# Reshaping a nanobody against a phage helix-turn-helix protein

The target is a helix-turn-helix DNA-binding domain protein from Caudoviricetes: MNATELLDQLREKVEALEEENEALRNQLAIGRRELGFDKVGSSRPNRPKLTRREVSDIRDAYHRGMSQADLARSYDVNPATISRTVRSVYHS

The starting binder is a 120-residue nanobody: QVKLQQSGGGLVQPGGSLRLSCAASESILSIYVTGWYRQAPGNQRELVATILSSGRTLYADSVKGRFTISRDNAKNTVYLQMNNLEPGDTAVYYCNLGRGAGSSDSPDYWGQGTQVTVSS

The two are predicted to dock like this:
Amino acid sequence: MNATELLDQLREKVEALEEENEALRNQLAIGRRELGFDKVGSSRPNRPKLTRREVSDIRDAYHRGMSQADLARSYDVNPATISRTVRSVYHS
Amino acid sequence: QVKLQQSGGGLVQPGGSLRLSCAASESILSIYVTGWYRQAPGNQRELVATILSSGRTLYADSVKGRFTISRDNAKNTVYLQMNNLEPGDTAVYYCNLGRGAGSSDSPDYWGQGTQVTVSS
């Protein structure tokens, strides 16, 4: 298999994964709305904000190799919270 | 200036136990993130257990319930108790002290590594 054929196969796989990812995100958004995750004060409580110490601990653990899934489970927060915590968008 | 001296390791049968030790030459464990990594041949190094400076412990799913990380600040020593070992735990194990993401104030420190082999 030459490099051009390999790149075409990779492009097709990436496109398929992106489509699946978008479909899964839509399903998650629908489920979150029906469960009230997008509303403050719904019947399902949101996790309180992480403390400054917890944010530091999570960043340390992630950069040292702990997975975001393990961190979300360990701190009982949505995976999106871990993702935002480990990005530079949260300055600190 | 900080040196990490590892001890323990070796050959053990499946289901067996080992205890790894990592002694620091200075009293710094309370301000560093400490952890144990492992690297099997042909694989990337992976974090298996860590103690954050707060004292909180975290584990990779592959070792949760079987491995226990601990430290003795008075002896400046970090331990990894490994129980119910499996052939998939075979690797060179490294201890590490680090300050975490974005910290350039102190270098990371690594132990010399110790071989753990789980084989019948």
């Amino acid at each position: 298999m030459n490099a051009t054929e390999l790149l075409d196969q990779l492009r097709e796989k990436v496109e398929a994964l992106e489509e699946e990812n978008e479909a899964l995100r839509n399903q998650l958004a629908i489920g979150r709305r029906e469960l009230g995750f997008d509303k403050v004060g719904s019947s399902r409580p949101n996790r309180p904000k992480l403390t400054r110490r917890e944010v530091s601990d999570i960043r340390d653990a992630y950069h040292r190799g702990m997975s975001q899934a393990d961190l979300a489970r360990s701190y009982d927060v949505n995976p999106a919270t871990i993702s935002r915590t480990v990005r530079s968008v949260y300055h600190s | 200036q900080v040196k990490l001296q590892q001890s323990g390791g070796g050959l053990v049968q499946p289901g067996g136990s080992l205890r790894l030790s990592c002694a620091a030459s200075e009293s710094i464990l309370s301000i560093y993130v400490t952890g144990w990594y492992r690297q099997a041949p042909g694989n990337q190094r992976e974090l298996v257990a860590t103690i954050l400076s707060s004292g909180r412990t975290l584990y990779a799913d592959s070792v949760k319930g079987r491995f226990t990380i601990s430290r003795d600040n008075a002896k400046n020593t970090v331990y990894l108790q490994m129980n119910n070992l499996e052939p998939g735990d075979t690797a060179v194990y490294y201890c590490n002290l680090g300050r975490g993401a974005g910290s350039s104030d102190s270098p990371d420190y690594w132990g010399q590594g110790t071989q753990v082999t789980v084989s019948s």

The site is mostly helical, running from the target's Arg53 to Tyr75, with a short loop at Gly65 and Met66. At the start, the binder's Val33, Tyr37, Leu47 and Asn96 gather around target Arg64. The binder's CDR2 loop lies along target Asp57, Ala61 and Tyr75, while CDR3 reaches target Arg59 and His63. Residues are numbered sequentially along each chain, not by an antibody scheme.

Nothing here is measured: both structures and outcomes are computational predictions. Each round makes one or more swaps in the incumbent, the best binder so far, and is compared with it.

Round 1. Two CDR2 swaps, leucine 52 to proline and arginine 56 to histidine, rank level with the incumbent, which stays. Pro52 keeps leucine's contact with target Asp57 but loses target Ala61. His56 still rests on target Tyr75, without arginine's hydrogen bond to the backbone of target Ser74. Those two lost contacts appear dispensable in this combination.

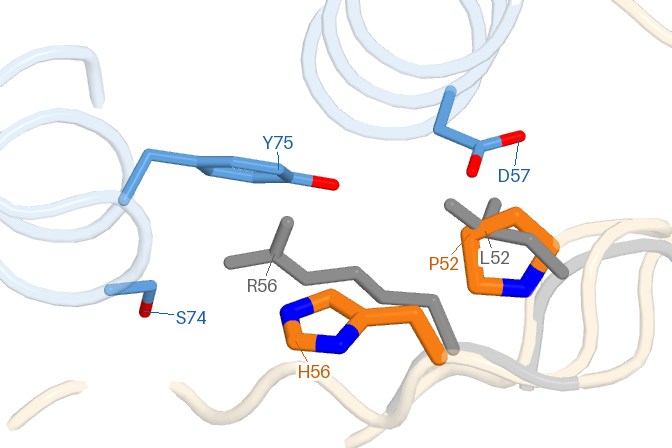
Leucine 52 to proline and arginine 56 to histidine, with old side chains in gray, new ones in orange, and target Asp57, Ser74 and Tyr75 in blue. Only one of the repeated predictions is pictured each time, with dashes for its possible hydrogen bonds; the text counts only contacts that most of the models share.

Round 2. Leucine 52 to valine and tyrosine 59 to isoleucine in CDR2, with aspartate 108 to lysine in CDR3, rank lower. No reliable binding arrangement emerges. In the incumbent, Leu52 lies against target Asp57 and Ala61, Tyr59 grazes target Met66 and Asp70, and Asp108 has no steady partner. Valine's shorter reach may matter, but the three effects cannot be separated.

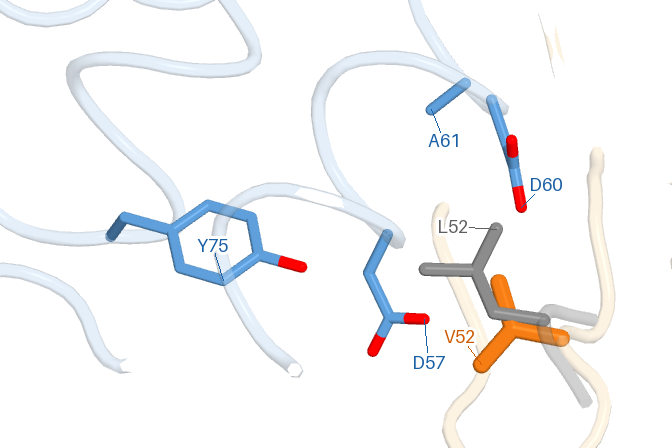
Leucine 52 to valine, overlaid on the earlier pose near target Asp57, Asp60, Ala61 and Tyr75.

Round 3. Isoleucine 28 to valine in CDR1 and serine 106 to aspartate in CDR3 are computed to be strongly favorable, and the pair becomes the incumbent. Neither position touches the target steadily, before or after, so their contacts do not explain the gain. An effect on loop shape or overall charge is possible.

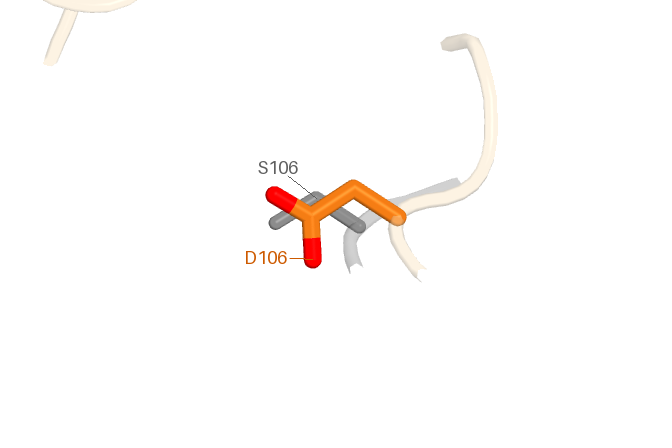
Serine 106 to aspartate, with no target residue close enough to draw.

Round 4. On its own, leucine 52 to lysine in CDR2 ranks far lower. Leucine's packing against target Asp57 and Ala61 gives way to a complex that cannot be placed with confidence. Lysine might seem a natural partner for aspartate, but this spot probably suits a nonpolar side chain better than a long, charged one.

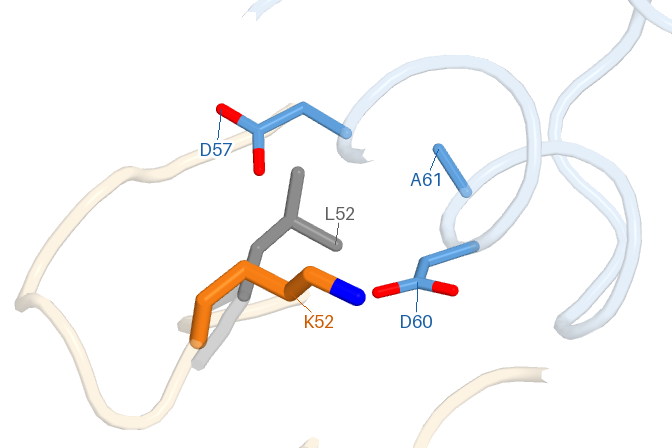
Leucine 52 to lysine, overlaid on the earlier pose beside target Asp57, Asp60 and Ala61.

Round 5. Serine 54 to lysine and leucine 58 to valine in CDR2, plus alanine 101 to asparagine in CDR3, are far inferior by the score. The docking becomes uncertain. In the incumbent, Ser54 hydrogen-bonds to target Asp57 and Leu58 meets target Tyr75. Ala101 sits against target Arg59 and His63, its backbone bonded to target Asp60. Larger side chains at 54 and 101 could crowd these close contacts, though no swap is tested alone.

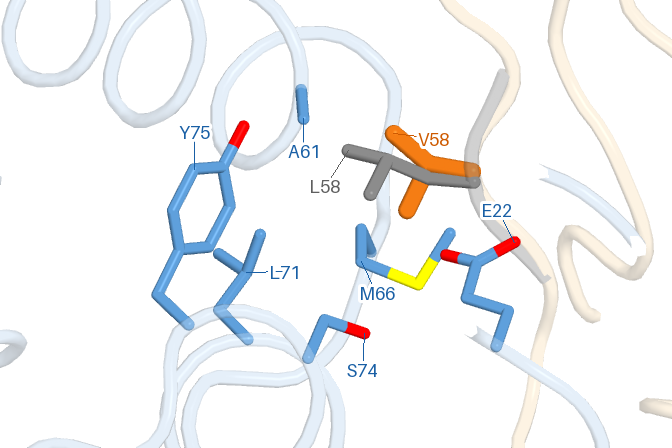
Leucine 58 to valine, overlaid on the earlier pose near target Met66, Leu71, Ser74 and Tyr75.

Round 6. Three CDR2 swaps, threonine 50 to aspartate, arginine 56 to glycine and tyrosine 59 to histidine, are computed to be highly unfavorable. Where Thr50 only brushed target Met66, Asp50 forms a salt bridge with target Arg64. However, the binder shifts, its Asp108 loses a bridge to that same arginine, and its Asp61 stops packing against target Arg73. Gly56 gives up target Tyr75, and His59 retains only a faint touch on target Met66. The new charge pair seems to replace an existing one while packing is lost.

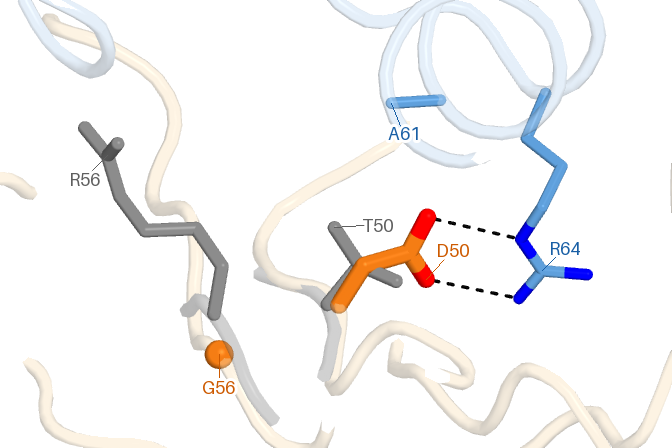
Arginine 56 to glycine and threonine 50 to aspartate, with target Ala61 and Arg64.

Round 7. Serine 53 to tryptophan in CDR2 comes with arginine 99 to asparagine and aspartate 108 to alanine in CDR3, and the variant ranks much lower. It finds no dependable position on the target. Ser53 had no steady contact, but Arg99's backbone and Asp108's side chain both engaged target Arg64. Alanine cannot make a salt bridge, which is one plausible cost.

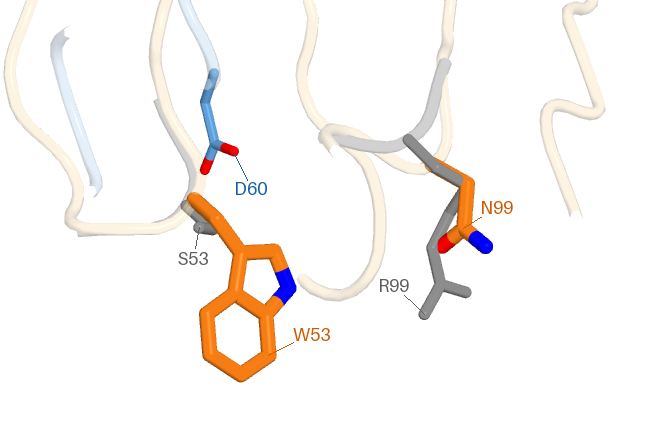
Serine 53 to tryptophan and arginine 99 to asparagine, overlaid on the earlier pose near target Asp60.

Round 8. Within CDR3, glycine 98 to aspartate, alanine 101 to tryptophan and aspartate 108 to glutamine prove markedly inferior by the score. The modelled complex is too uncertain to read. Gly98 lay just within reach of target Arg64, and Ala101 nestled against target Arg59 and His63, so both swaps add bulk close to the target. Glutamine also removes the charge that paired binder Asp108 with target Arg64.

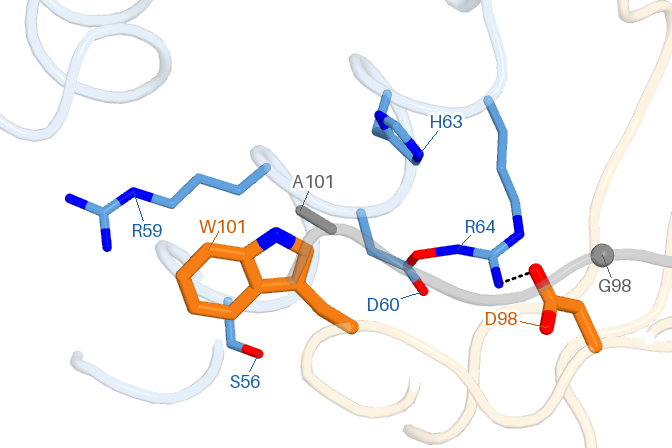
Alanine 101 to tryptophan and glycine 98 to aspartate, near target Arg59, Asp60, His63 and Arg64.

Round 9. Threonine 50 to serine and tyrosine 59 to leucine, both in CDR2, rank far below the incumbent. No convincing pose remains. Both original residues only skim target Met66, with Tyr59 also near target Asp70 and Ser74. Such light contacts do not account for the drop, and these side chains may instead support the loop itself.

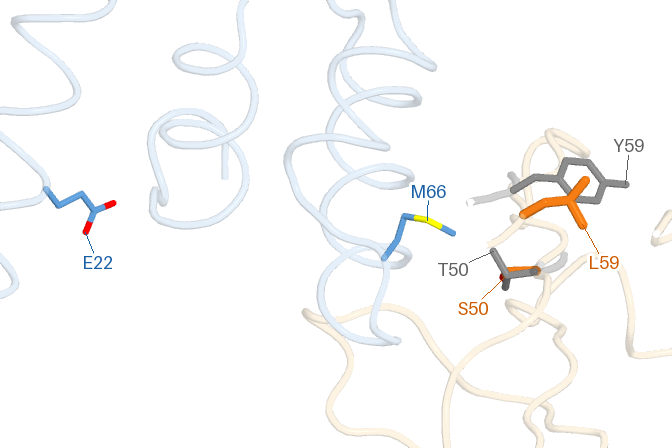
Tyrosine 59 to leucine and threonine 50 to serine, with target Glu22 and Met66.

Round 10. Valine 33 to tyrosine in CDR1 and leucine 52 to isoleucine in CDR2 are computed to be very unfavorable. The binder's placement is left unresolved. Val33 had rested on target Arg64, and Leu52 on target Asp57 and Ala61. A large ring may not fit the first spot, or isoleucine's earlier branching may not fit the second.

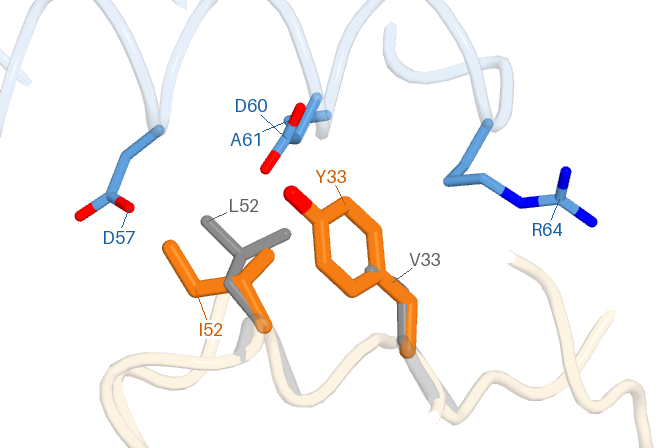
Leucine 52 to isoleucine and valine 33 to tyrosine, overlaid on the earlier pose near target Asp57, Asp60, Ala61 and Arg64.

Round 11. A single CDR2 swap, serine 53 to leucine, ranks higher and joins the incumbent. Serine made no steady contact, whereas leucine just reaches target Asp60. It may add a little cover at the edge of the interface, although so light a touch is only a partial explanation.

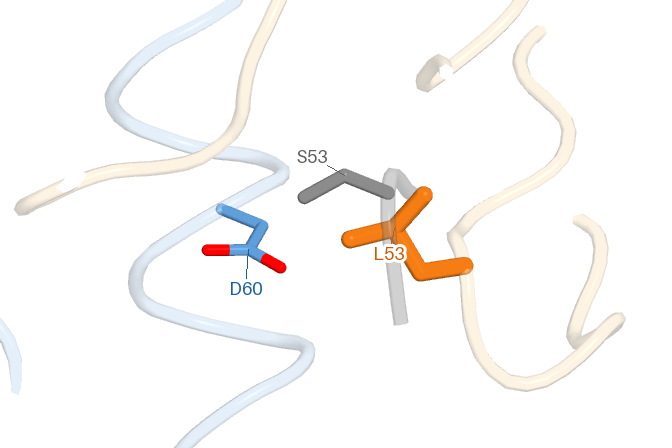
Serine 53 to leucine, beside target Asp60.

Round 12. Arginine 56 to threonine in CDR2 and glycine 100 to valine in CDR3 leave the ranking about unchanged and are not kept. Position 56 trades packing on target Tyr75 for a hydrogen bond to target Asp57. Val100 presses on target Asp60, which glycine only grazed, and the binder's Leu52 and Leu58 gain contacts too. Meanwhile, binder Ala101 loses target Arg59 and its backbone bond to target Asp60, so gains and losses appear to cancel.

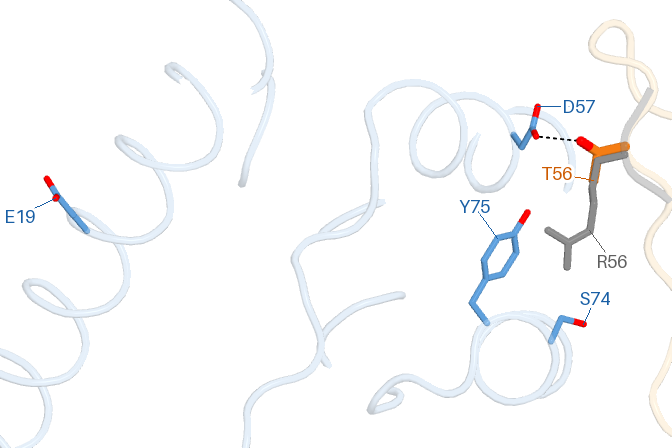
Arginine 56 to threonine, with target Asp57, Ser74 and Tyr75.

Round 13. Glycine 98 to aspartate, now alone in CDR3, is far inferior by the score. The aspartate turns a glancing contact with target Arg64 into a salt bridge, yet binder Ala101 slips off target Arg59. The loop may need glycine's small size or backbone freedom more than it needs another charge pair.

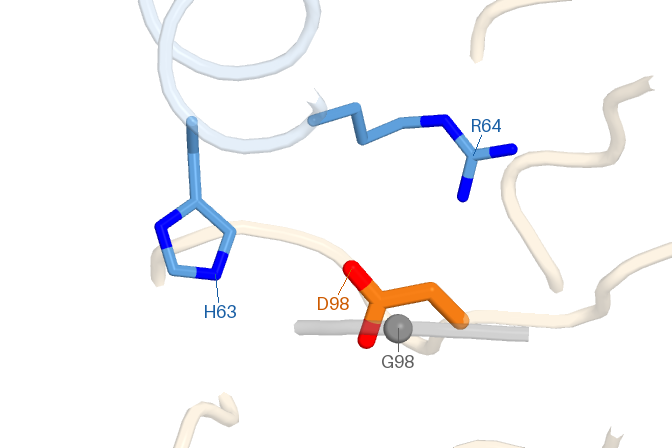
Glycine 98 to aspartate, near target His63 and Arg64.

Round 14. Arginine 56 to alanine and tyrosine 59 to methionine in CDR2, with glycine 98 to arginine in CDR3, rank much lower. There is no trustworthy pose to inspect. Alanine has little with which to replace arginine's packing on target Tyr75, and methionine removes a ring that skimmed target Met66, Asp70 and Ser74. Arg98 brings bulk and like charge close to target Arg64, consistent with that position needing to stay small.

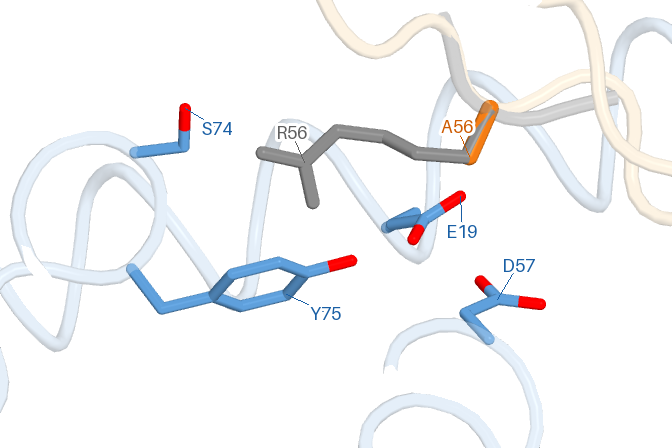
Arginine 56 to alanine, overlaid on the earlier pose near target Asp57, Ser74 and Tyr75.

Round 15. Threonine 34 to isoleucine in CDR1, leucine 58 to valine in CDR2 and proline 107 to alanine in CDR3 are superior by the score, and all three carry forward. Val58 touches target Met66, Ser74 and Tyr75, where leucine met only the tyrosine, and binder Arg56 gains a hydrogen bond to target Ser74. The smaller side chain may let CDR2 settle closer, which suggests it was not the main problem in round 5. Positions 34 and 107 make no steady contact either way, but could contribute indirectly.

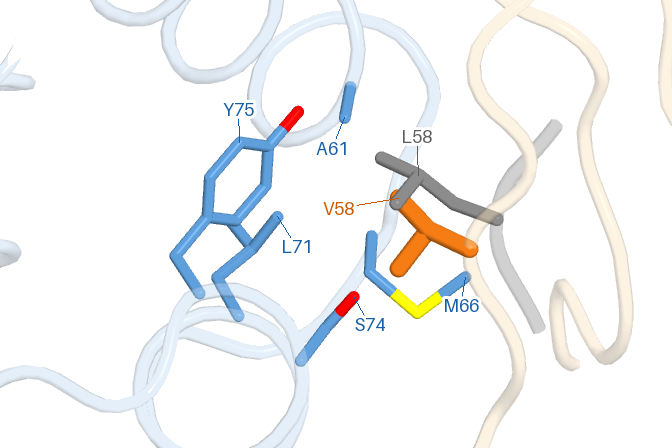
Leucine 58 to valine, among target Met66, Leu71, Ser74 and Tyr75.

Round 16. Alanine 101 to serine in CDR3 is computed to be roughly neutral, so alanine stays. Serine preserves the packing against target Arg59 and His63 and the backbone bond to target Asp60, probably because it is nearly as small. Elsewhere, binder Arg56 picks up a salt bridge with target Glu54, with no net benefit.

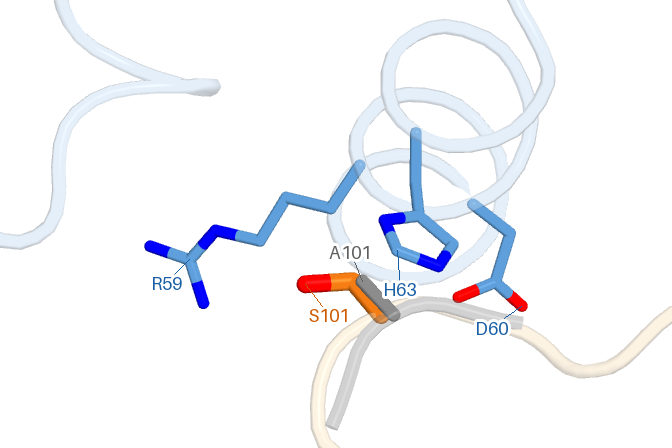
Alanine 101 to serine, with target Arg59, Asp60 and His63.

Round 17. Valine 33 to isoleucine in CDR1 and valine 58 back to leucine in CDR2 rank about the same, and the incumbent holds. Ile33 adds target Asp60 to its contact with target Arg64, while Leu58 keeps target Met66 and Tyr75 but loses Ser74. That target serine also loses its hydrogen bonds to binder Arg56 and gains one to binder Lys64. Both swapped positions seem to accept modest changes among aliphatic side chains.

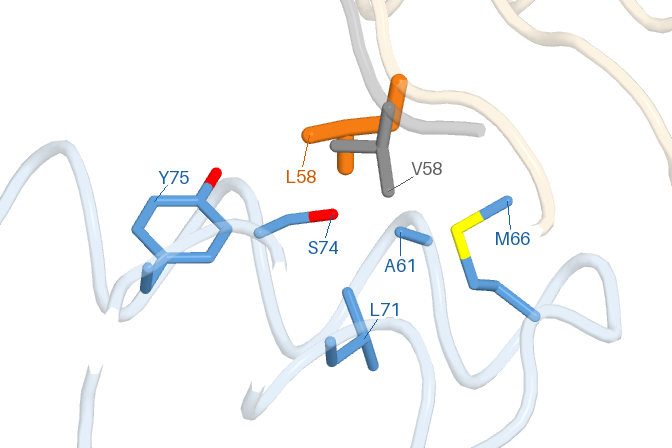
Valine 58 to leucine, near target Met66, Leu71, Ser74 and Tyr75.

Round 18. Threonine 57 to glutamine in CDR2, with asparagine 96 to tryptophan and aspartate 108 to glutamine in CDR3, is computed to be sharply unfavorable. The binder has no well-defined docking position. Thr57 only brushed target Ser74, but Asn96 hydrogen-bonded to target Arg64 and Asp108 paired with its charge. Replacing both partners of that arginine is the likeliest cause.

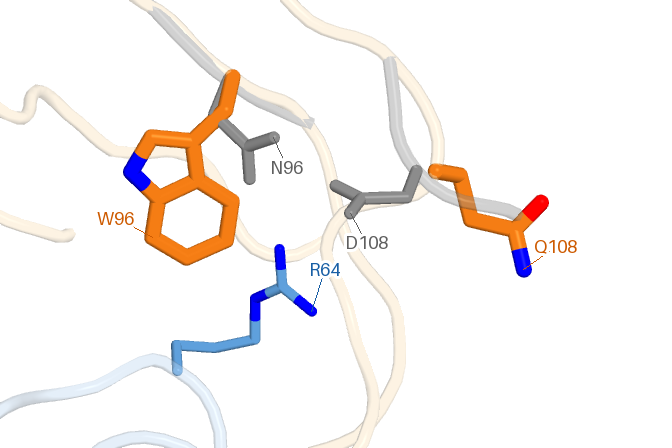
Asparagine 96 to tryptophan and aspartate 108 to glutamine, overlaid on the earlier pose at target Arg64.

Round 19. One swap per CDR, valine 33 to tyrosine, leucine 52 to histidine and alanine 101 to arginine, yields a variant that ranks far lower. Tyr33 still meets target Arg64, and His52 keeps leucine's contacts while adding a hydrogen bond to target Asp60. Arg101, however, abandons target Arg59, His63 and Asp60 for a bond to target Ser56. The pose shifts, breaking binder Ser54's packing on target Arg53 and bringing binder Asp61 near the like-charged target Asp70. The larger side chains may together push the binder out of register.

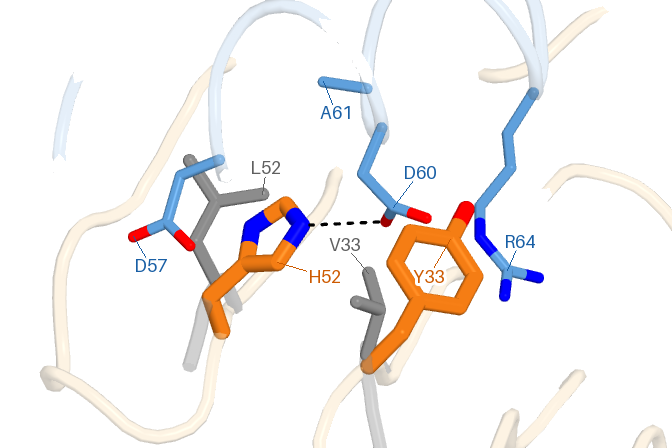
Leucine 52 to histidine and valine 33 to tyrosine, with target Asp57, Asp60, Ala61 and Arg64.

The best design overall is the incumbent from round 15: QVKLQQSGGGLVQPGGSLRLSCAASESVLSIYVIGWYRQAPGNQRELVATILLSGRTVYADSVKGRFTISRDNAKNTVYLQMNNLEPGDTAVYYCNLGRGAGSSDDADYWGQGTQVTVSS

It carries Val28, Ile34, Leu53, Val58, Asp106 and Ala107. It ranks far higher than the starting nanobody, and its interface is predicted with confidence.

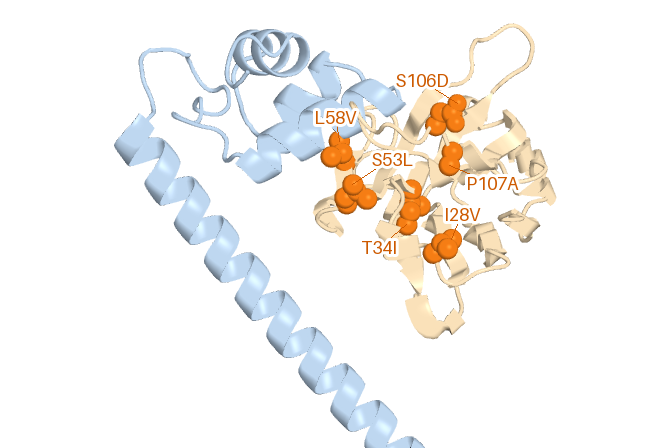
The final complex, with the target in pale blue, the binder in pale orange and the side chains changed from the start as orange spheres.

The predictions favor a binder built around target Arg64. Binder Val33 and Leu47 pack against it, Tyr37 bonds to its backbone, Asn96 supplies a hydrogen bond and Asp108 a salt bridge. Extra acids aimed at it, from position 98 alone or position 50 in combination, form bridges but rank far lower.

Along CDR2, the favored pattern is a nonpolar residue at 52, best supported as leucine, against target Asp57 and Ala61. Leucine suits 53, Ser54 bonds to target Asp57, and valine or leucine at 58 covers target Met66 and Tyr75. Binder position 56 is more forgiving, with histidine and threonine both appearing in neutral variants. In the framework, binder Asp61 pairs with target Arg73. In CDR3, the predictions favor glycine at 98 and a small alanine or serine at 101, against target Arg59 and His63.

The clearest swaps to avoid are lysine at binder position 52 and aspartate at 98. Bulky residues at 33 or 101, and any replacement of Tyr59 or Asp108, appear only in lower-ranking combinations, so they call for caution without being individually to blame. Positions away from the contact surface also deserve attention, since the largest predicted gain comes from swapping 28 and 106 together.